The starting design was a nanobody modelled against the archaeal ribonuclease VapC, with residues numbered sequentially along each chain rather than by an antibody scheme.

Target: MSSSVRFLDSNVLVYAVVKPKKNVDERLAKIKERAREILRRIDRGEERVVTTVVHVSEIANVIESLANLTKAIEVVESVLNSESVTVLDVTKEDYIEATLVARERGVSVNDALAYVVMMRLGIREIYTFDERHFTSLGVKIV

Starting nanobody: EVQLVESGGGVVQPGGSLRLSCVASRITISNDVIAWYRQTPGNQRDWLATIFKHDDTRYADSVKGRFTVSRDNAKNTVYLQMNSLRPEDTALYYCRDFVIQYWGQGTLVTVSS

In silico complex, binder last:
């Protein structure tokens, strides 16, 4: 099988799952379709991805706020039960390092955490729609 | 008590080989995400190789083609096979389990004539 292990950012699930309250322009529609295609490949076992418990917590909070509690729980359960998604614990030390990277690079703490974990595991590619922050960190957005 | 222990270090000549082991006691590390690092005095730990769930692997460019990470779940062990060793490979070698978030104490590798 493929040796291509990629990091999965929280916003992939958020875009795939959350219904917009306003009309969807063409750009947003393309983002949501891309997000759904990524998740279909993961569900089919064609992609193997890594994320962290912090990114799962972000998914839970954002989906609860933008949709509802039931949907947030369902999405989190799906992620935690997927054989194609590895959810890693995060130490306080990892998160401290993330804050240093976030301050130095001008990115969010959770994006910096993704970077720290990717570097520590030799992961060079990420599924995300936050192109500005991750391009500045020097990883390949796929 | 849960322990993650590296072993197999030693003194070897340039061009030689060593196999390091990362062994857990009291818990299973089968299919865990395990990574290998090395550290020289005064420097940060350098990432070398990762074995992921389902045995996908990644390597740092500096060791690709020379080092191989593997595991034997029956022995609860992850290995780092190091071939074509060079003096710059001299370091303290560590493994880390990313599921239980535990580091080993390190095993010393010295490559010298």
């Amino acid at each position: 099988m493929s040796s291509s292990v990629r990091f999965l950012d929280s916003n992939v699930l958020v875009y795939a799952v959350v219904k917009p309250k306003k009309n969807v322009d063409e750009r947003l529609a393309k983002i949501k379709e891309r997000a759904r295609e990524i998740l279909r490949r993961i569900d089919r076992g064609e992609e193997r991805v890594v994320t962290t418990v912090v990114h799962v917590s972000e998914i839970a909070n954002v989906i609860e706020s933008l949709a509802n509690l039931t949907k947030a729980i369902e999405v989190v359960e799906s992620v935690l039960n997927s054989e194609s998604v590895t959810v890693l614990d995060v130490t306080k030390e990892d998160y401290i390092e993330a804050t240093l990277v976030a301050r130095e690079r001008g990115v969010s703490v959770n994006d910096a955490l993704a970077y720290v974990v990717m570097m520590r595991l030799g992961i060079r590619e990420i599924y995300t729609f936050d192109e500005r922050h991750f391009t500045s960190l020097g990883v390949k957005i796929v | 008590e849960v322990q993650l222990v590296e072993s197999g270090g030693g003194v070897v000549q340039p061009g030689g080989s060593l196999r390091l082991s990362c062994v857990a006691s009291r818990i299973t590390i089968s299919n865990d995400v395990i990574a290998w690092y090395r550290q020289t005095p005064g420097n940060q730990r350098d990432w070398l190789a990762t074995i992921f769930k389902h045995d996908d692997t990644r390597y740092a460019d500096s060791v690709k083609g020379r080092f191989t990470v593997s595991r034997d779940n029956a022995k609860n062990t992850v290995y780092l096979q190091m071939n074509s060793l060079r003096p710059e490979d001299t370091a303290l070698y560590y493994c880390r389990d990313f599921v239980i978030q535990y580091w080993g104490q390190g095993t010393l590798v010295t490559v010298s004539s």

All structures and outcomes here came from computation, and no affinity was measured.

The binder gathered around the target's helical L121, touching it with V33, W47, T50, F52 and F98. Its Y37 and T50 hydrogen-bonded to the backbone of target R120 and L121, respectively, while F52 also reached a hydrophobic patch formed by target V5, V50 and I123. Further out, binder D56 and R96 made salt bridges with target R48 and D94. Each variant was compared with its parent, the best design up to that point.

Introducing T50→I, K53→R, H54→R and D56→M into the binder sharply lowered its predicted affinity. No reliable pose emerged, leaving only the old contacts to reason from. Isoleucine lacked the hydroxyl of T50, and the mutations at 54 and 56 removed an acid and added a positive charge beside target R48, plausibly causing repulsion.

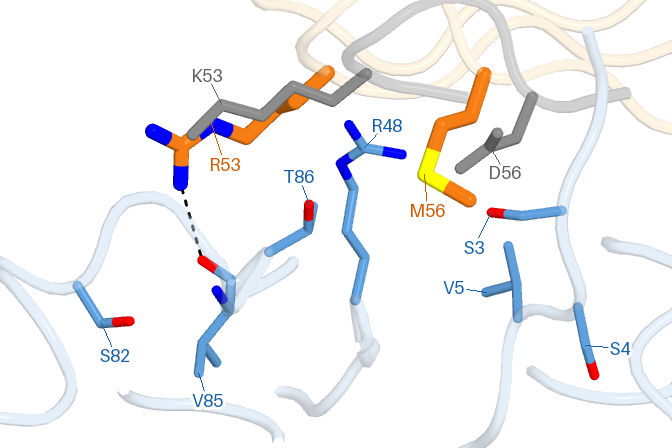
D56→M and K53→R near target V5, R48 and T86, with old side chains gray, new ones orange and target residues blue. These views use one predicted model apiece and draw its polar contacts as dashes; the text goes by what most predictions agree on, which may be fewer bonds.

The variant with T50→L, D56→E, R58→Y and F98→L was predicted to engage the target far less strongly than the parent. It could not be placed with confidence either. The acid at 56 remained, so suspicion fell more on losing the T50 hydroxyl and the F98 ring, both against target L121.

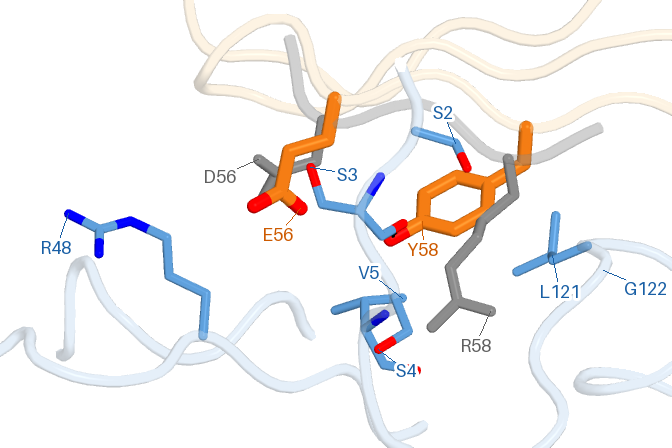
R58→Y and D56→E near target V5, R48 and G122.

Following T50→S and F52→N, the modelled complex was much less stable. Its pose was uncertain. Serine kept a hydroxyl, but asparagine put a small polar group where a ring had covered four hydrophobic target residues, which seemed the likelier cost.

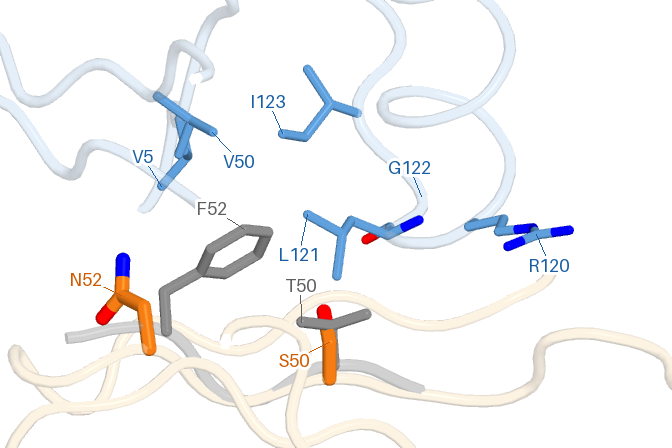
F52→N and T50→S laid onto the parent's pose, near target V5, V50, L121 and I123.

Introducing V33→I and R58→Q raised the predicted affinity, and this variant became the parent. In CDR1, I33 still touched target L121 but exchanged L88 for T86. In CDR2, R58 had only grazed the target, whereas Q58 rested against G122 and hydrogen-bonded to its backbone.

Target R124 also gained a hydrogen bond from the binder's Y59 backbone and a salt bridge with D61, although binder K64 now lay close and the R96 salt bridge was lost. Removing an arginine beside R124 may have let this edge close up, but neither mutation was tested alone.

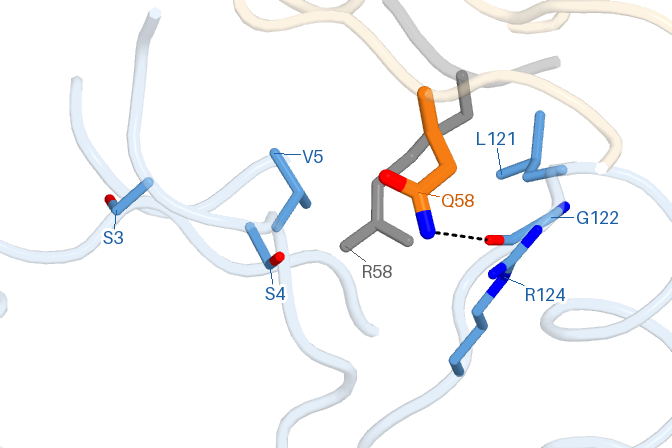
R58→Q near target L121, G122 and R124.

The variant with A35→D, T50→V, D55→Q and F98→W was computed to bind far less strongly than the new parent. No dependable pose was found. Aspartate may have buried a charge near target L121, valine lacked the T50 hydroxyl, and tryptophan may have crowded the space F98 had filled.

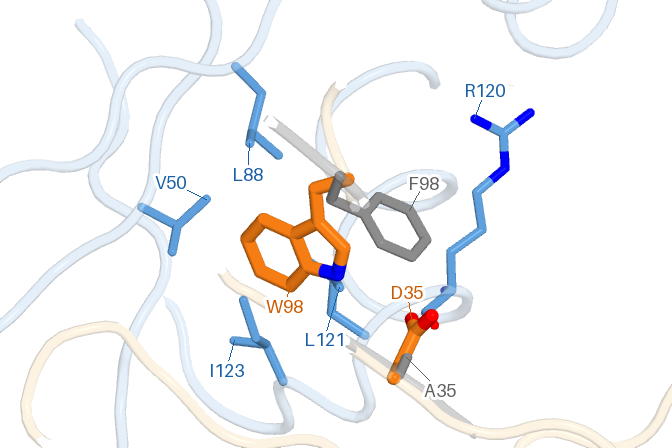
F98→W and A35→D laid onto the parent's pose, near target L88, R120 and L121.

Following A35→Y, F52→L, D55→T and F98→Y, the predicted complex was much less stable. Both tyrosines lay against target R120 and L121, and Y98 added a hydrogen bond to the target's D89 backbone. However, L52 kept only target V5 of the four residues F52 had covered, and the hydrogen bonds from binder Q58 and Y59 disappeared. The new contacts apparently could not make up for those losses.

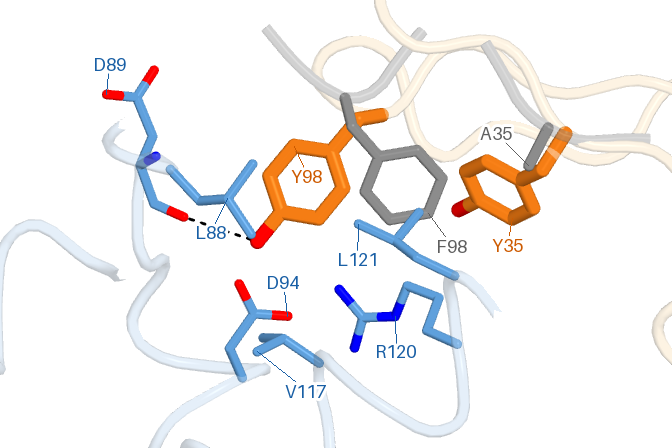
F98→Y and A35→Y near target D89, R120 and L121.

Introducing H54→F and Q58→N left the predicted affinity about the same, and the parent was kept. Its H54 touched target R48 and hydrogen-bonded to the E83 backbone; phenylalanine lost that bond but lay against both residues. The shorter N58 gave up packing on target G122 while keeping the hydrogen bond, suggesting that either amide could serve.

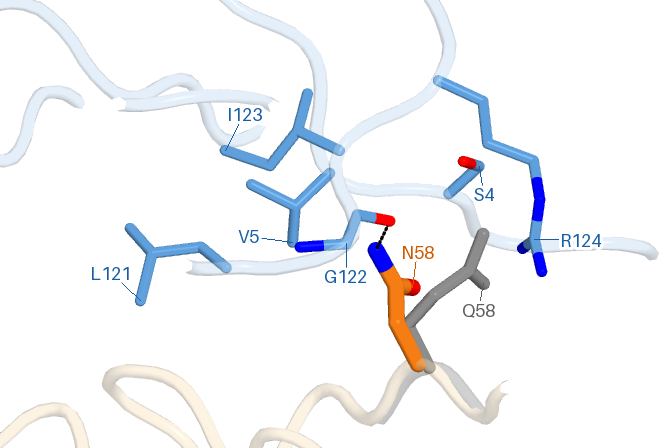
Q58→N near target G122, I123 and R124.

The variant with T50→S and Y59→V was predicted to bind about as strongly as the parent and was not carried forward. S50 no longer packed against target L121 but still bonded to its backbone. V59 preserved the bond to target R124, which used the binder's main chain. This tolerance of serine pointed to F52→N as the likelier problem in their earlier pairing.

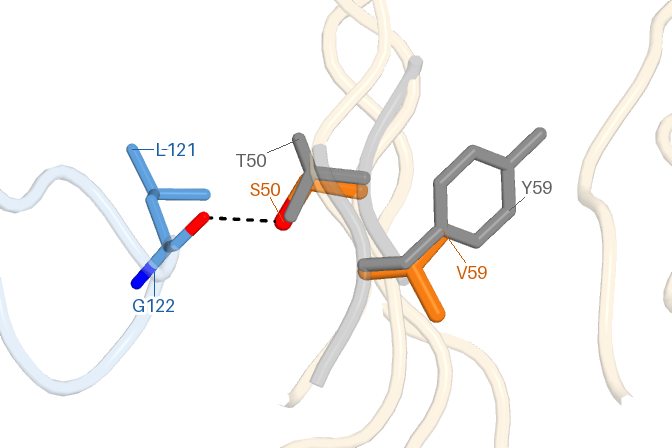
T50→S and Y59→V, shown with target L121 and G122.

Following I33→Y and F52→W, the modelled complex was less stable. Y33 touched target L88 instead of T86, and W52 covered the same patch as F52. Small contacts appeared elsewhere, but binder T50 and F98 both stopped packing against target L121. The larger rings may have propped the binder away from this central leucine.

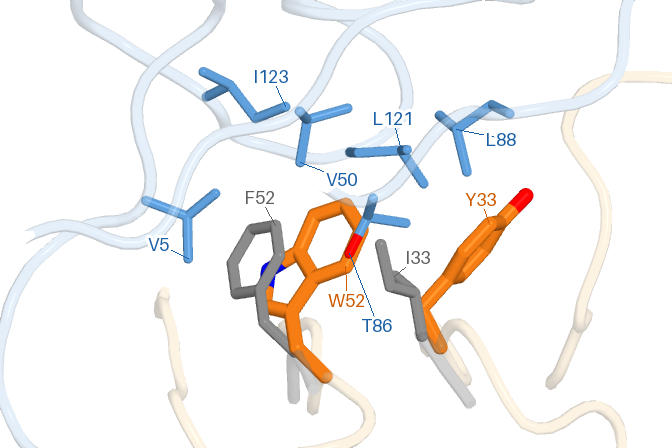
F52→W and I33→Y near target V5, V50, L88 and L121.

Introducing T50→S and H54→V lowered the predicted affinity. S50 again kept only its hydrogen bond, while V54 touched target R48 but lost the bond to E83. Since serine had been tolerated and phenylalanine had also lacked that bond, the absence of a flat ring at 54 was a plausible explanation.

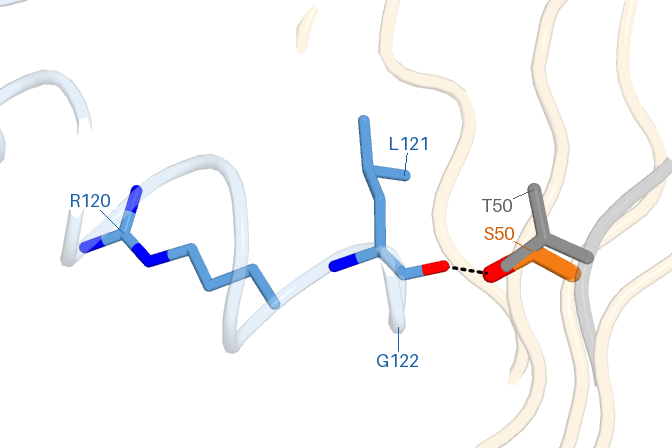
T50→S near target R120, L121 and G122.

The variant with H54→I, D56→E, Q58→L and Q101→N was computed to engage the target less strongly than the parent. I54 lost the bond to target E83, and N101 the bond to target D89, while E56 preserved the salt bridge. L58 packed against target G122 and I123 without a hydrogen bond, and the interactions with R124 vanished, consistent with an amide at 58 holding that edge in place.

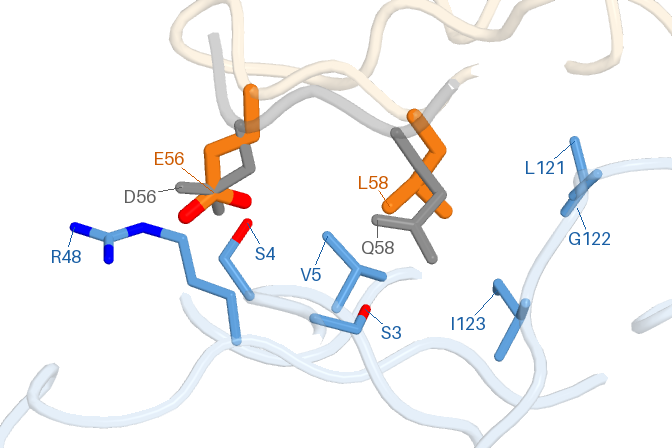
D56→E and Q58→L near target R48, G122 and I123.

Following F52→V and F98→M, the predicted complex was far less stable. No trustworthy pose was obtained. Both replacements were hydrophobic, but they removed two rings flanking target L121, suggesting that size and shape mattered as well.

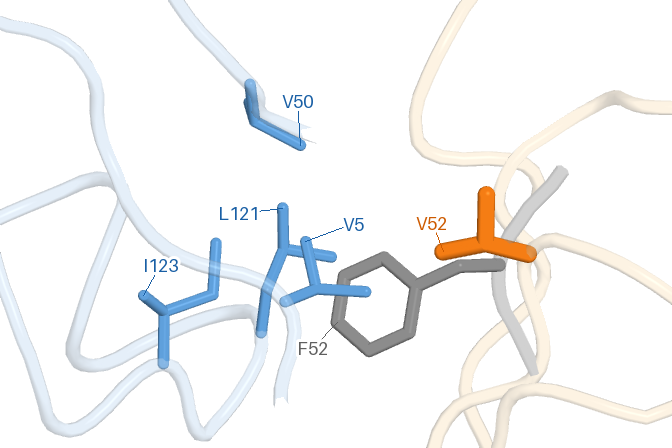
F52→V laid onto the parent's pose, near target V5, V50, L121 and I123.

Introducing D56→Y and V99→T lowered the predicted affinity. Y56 touched target S3 and V5 but could not form the salt bridge with R48, and binder F52 slipped off target V50. Position 99 only brushed the target before and after, making the lost acid the more probable cause.

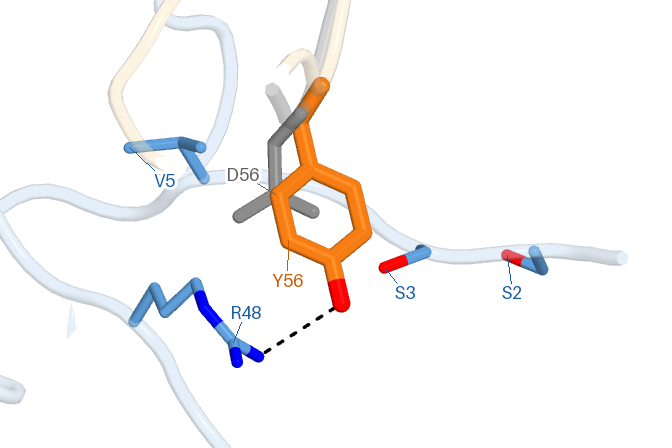
D56→Y near target S3, V5 and R48.

The variant with H54→F, V99→N, I100→T and Q101→N was predicted to bind more strongly than the parent and replaced it. F54 kept a ring against target R48 but lost the bond to E83. In CDR3, N99 merely skimmed target D89, T100 made no lasting contact, and N101 lost the hydrogen bond that Q101 had made to D89. These contacts did not explain the gain, and no single mutation could be credited.

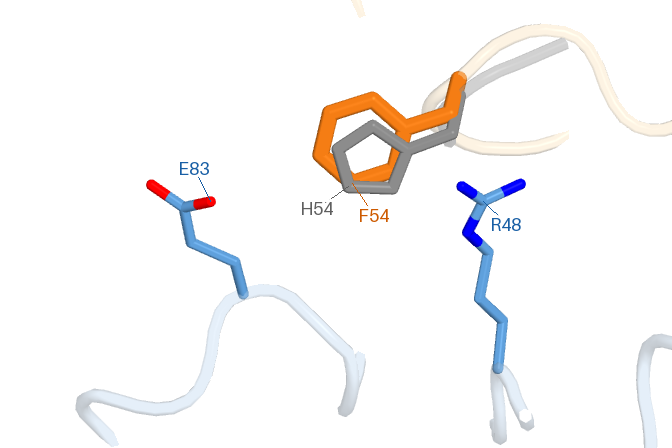
H54→F near target R48 and E83.

Following I33→S, K53→W, F54→K and R96→N, the modelled complex was much less stable. The pose was unresolved. Serine probably offered target T86 and L121 too little surface, and lysine brought positive charge toward target R48. Any relief from removing binder R96 near target R120 did not rescue the combination.

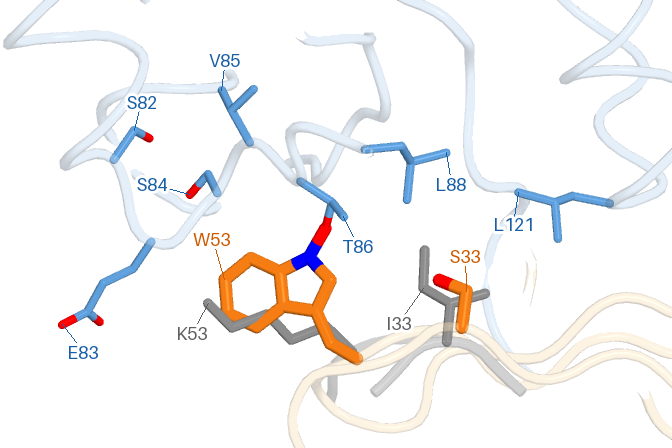
K53→W and I33→S near target E83, T86 and L121.

The best design overall carried V33→I, H54→F, R58→Q, V99→N, I100→T and Q101→N. Its interface was confidently modelled, and it was predicted to bind far better than the start.

Final nanobody: EVQLVESGGGVVQPGGSLRLSCVASRITISNDIIAWYRQTPGNQRDWLATIFKFDDTQYADSVKGRFTVSRDNAKNTVYLQMNSLRPEDTALYYCRDFNTNYWGQGTLVTVSS

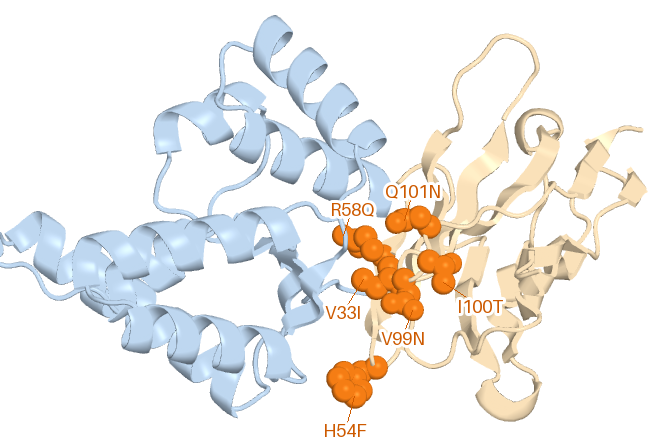
The final complex, with the target pale blue, the binder pale orange and side chains that differ from the start as orange spheres.

Overall, the predictions favored a close hydrophobic fit around target L121, made by binder I33, W47, F52 and F98. Every replacement of either phenylalanine, smaller or larger, belonged to a poorer variant, though always alongside other mutations. They also favored hydrogen bonds to the target's backbone from R120 to G122, supplied by binder Y37, a small hydroxyl side chain at 50 and an amide at 58.

At the edges, the preferred designs met target R48 with a ring at 54 and an acid at 56, and target R124 with D61 and the backbone at 59. The predictions argued against positive charge facing these arginines, extra bulk around target L121, and exchanging the binder's hydrogen-bonding groups at 50 and 58 for purely hydrophobic ones.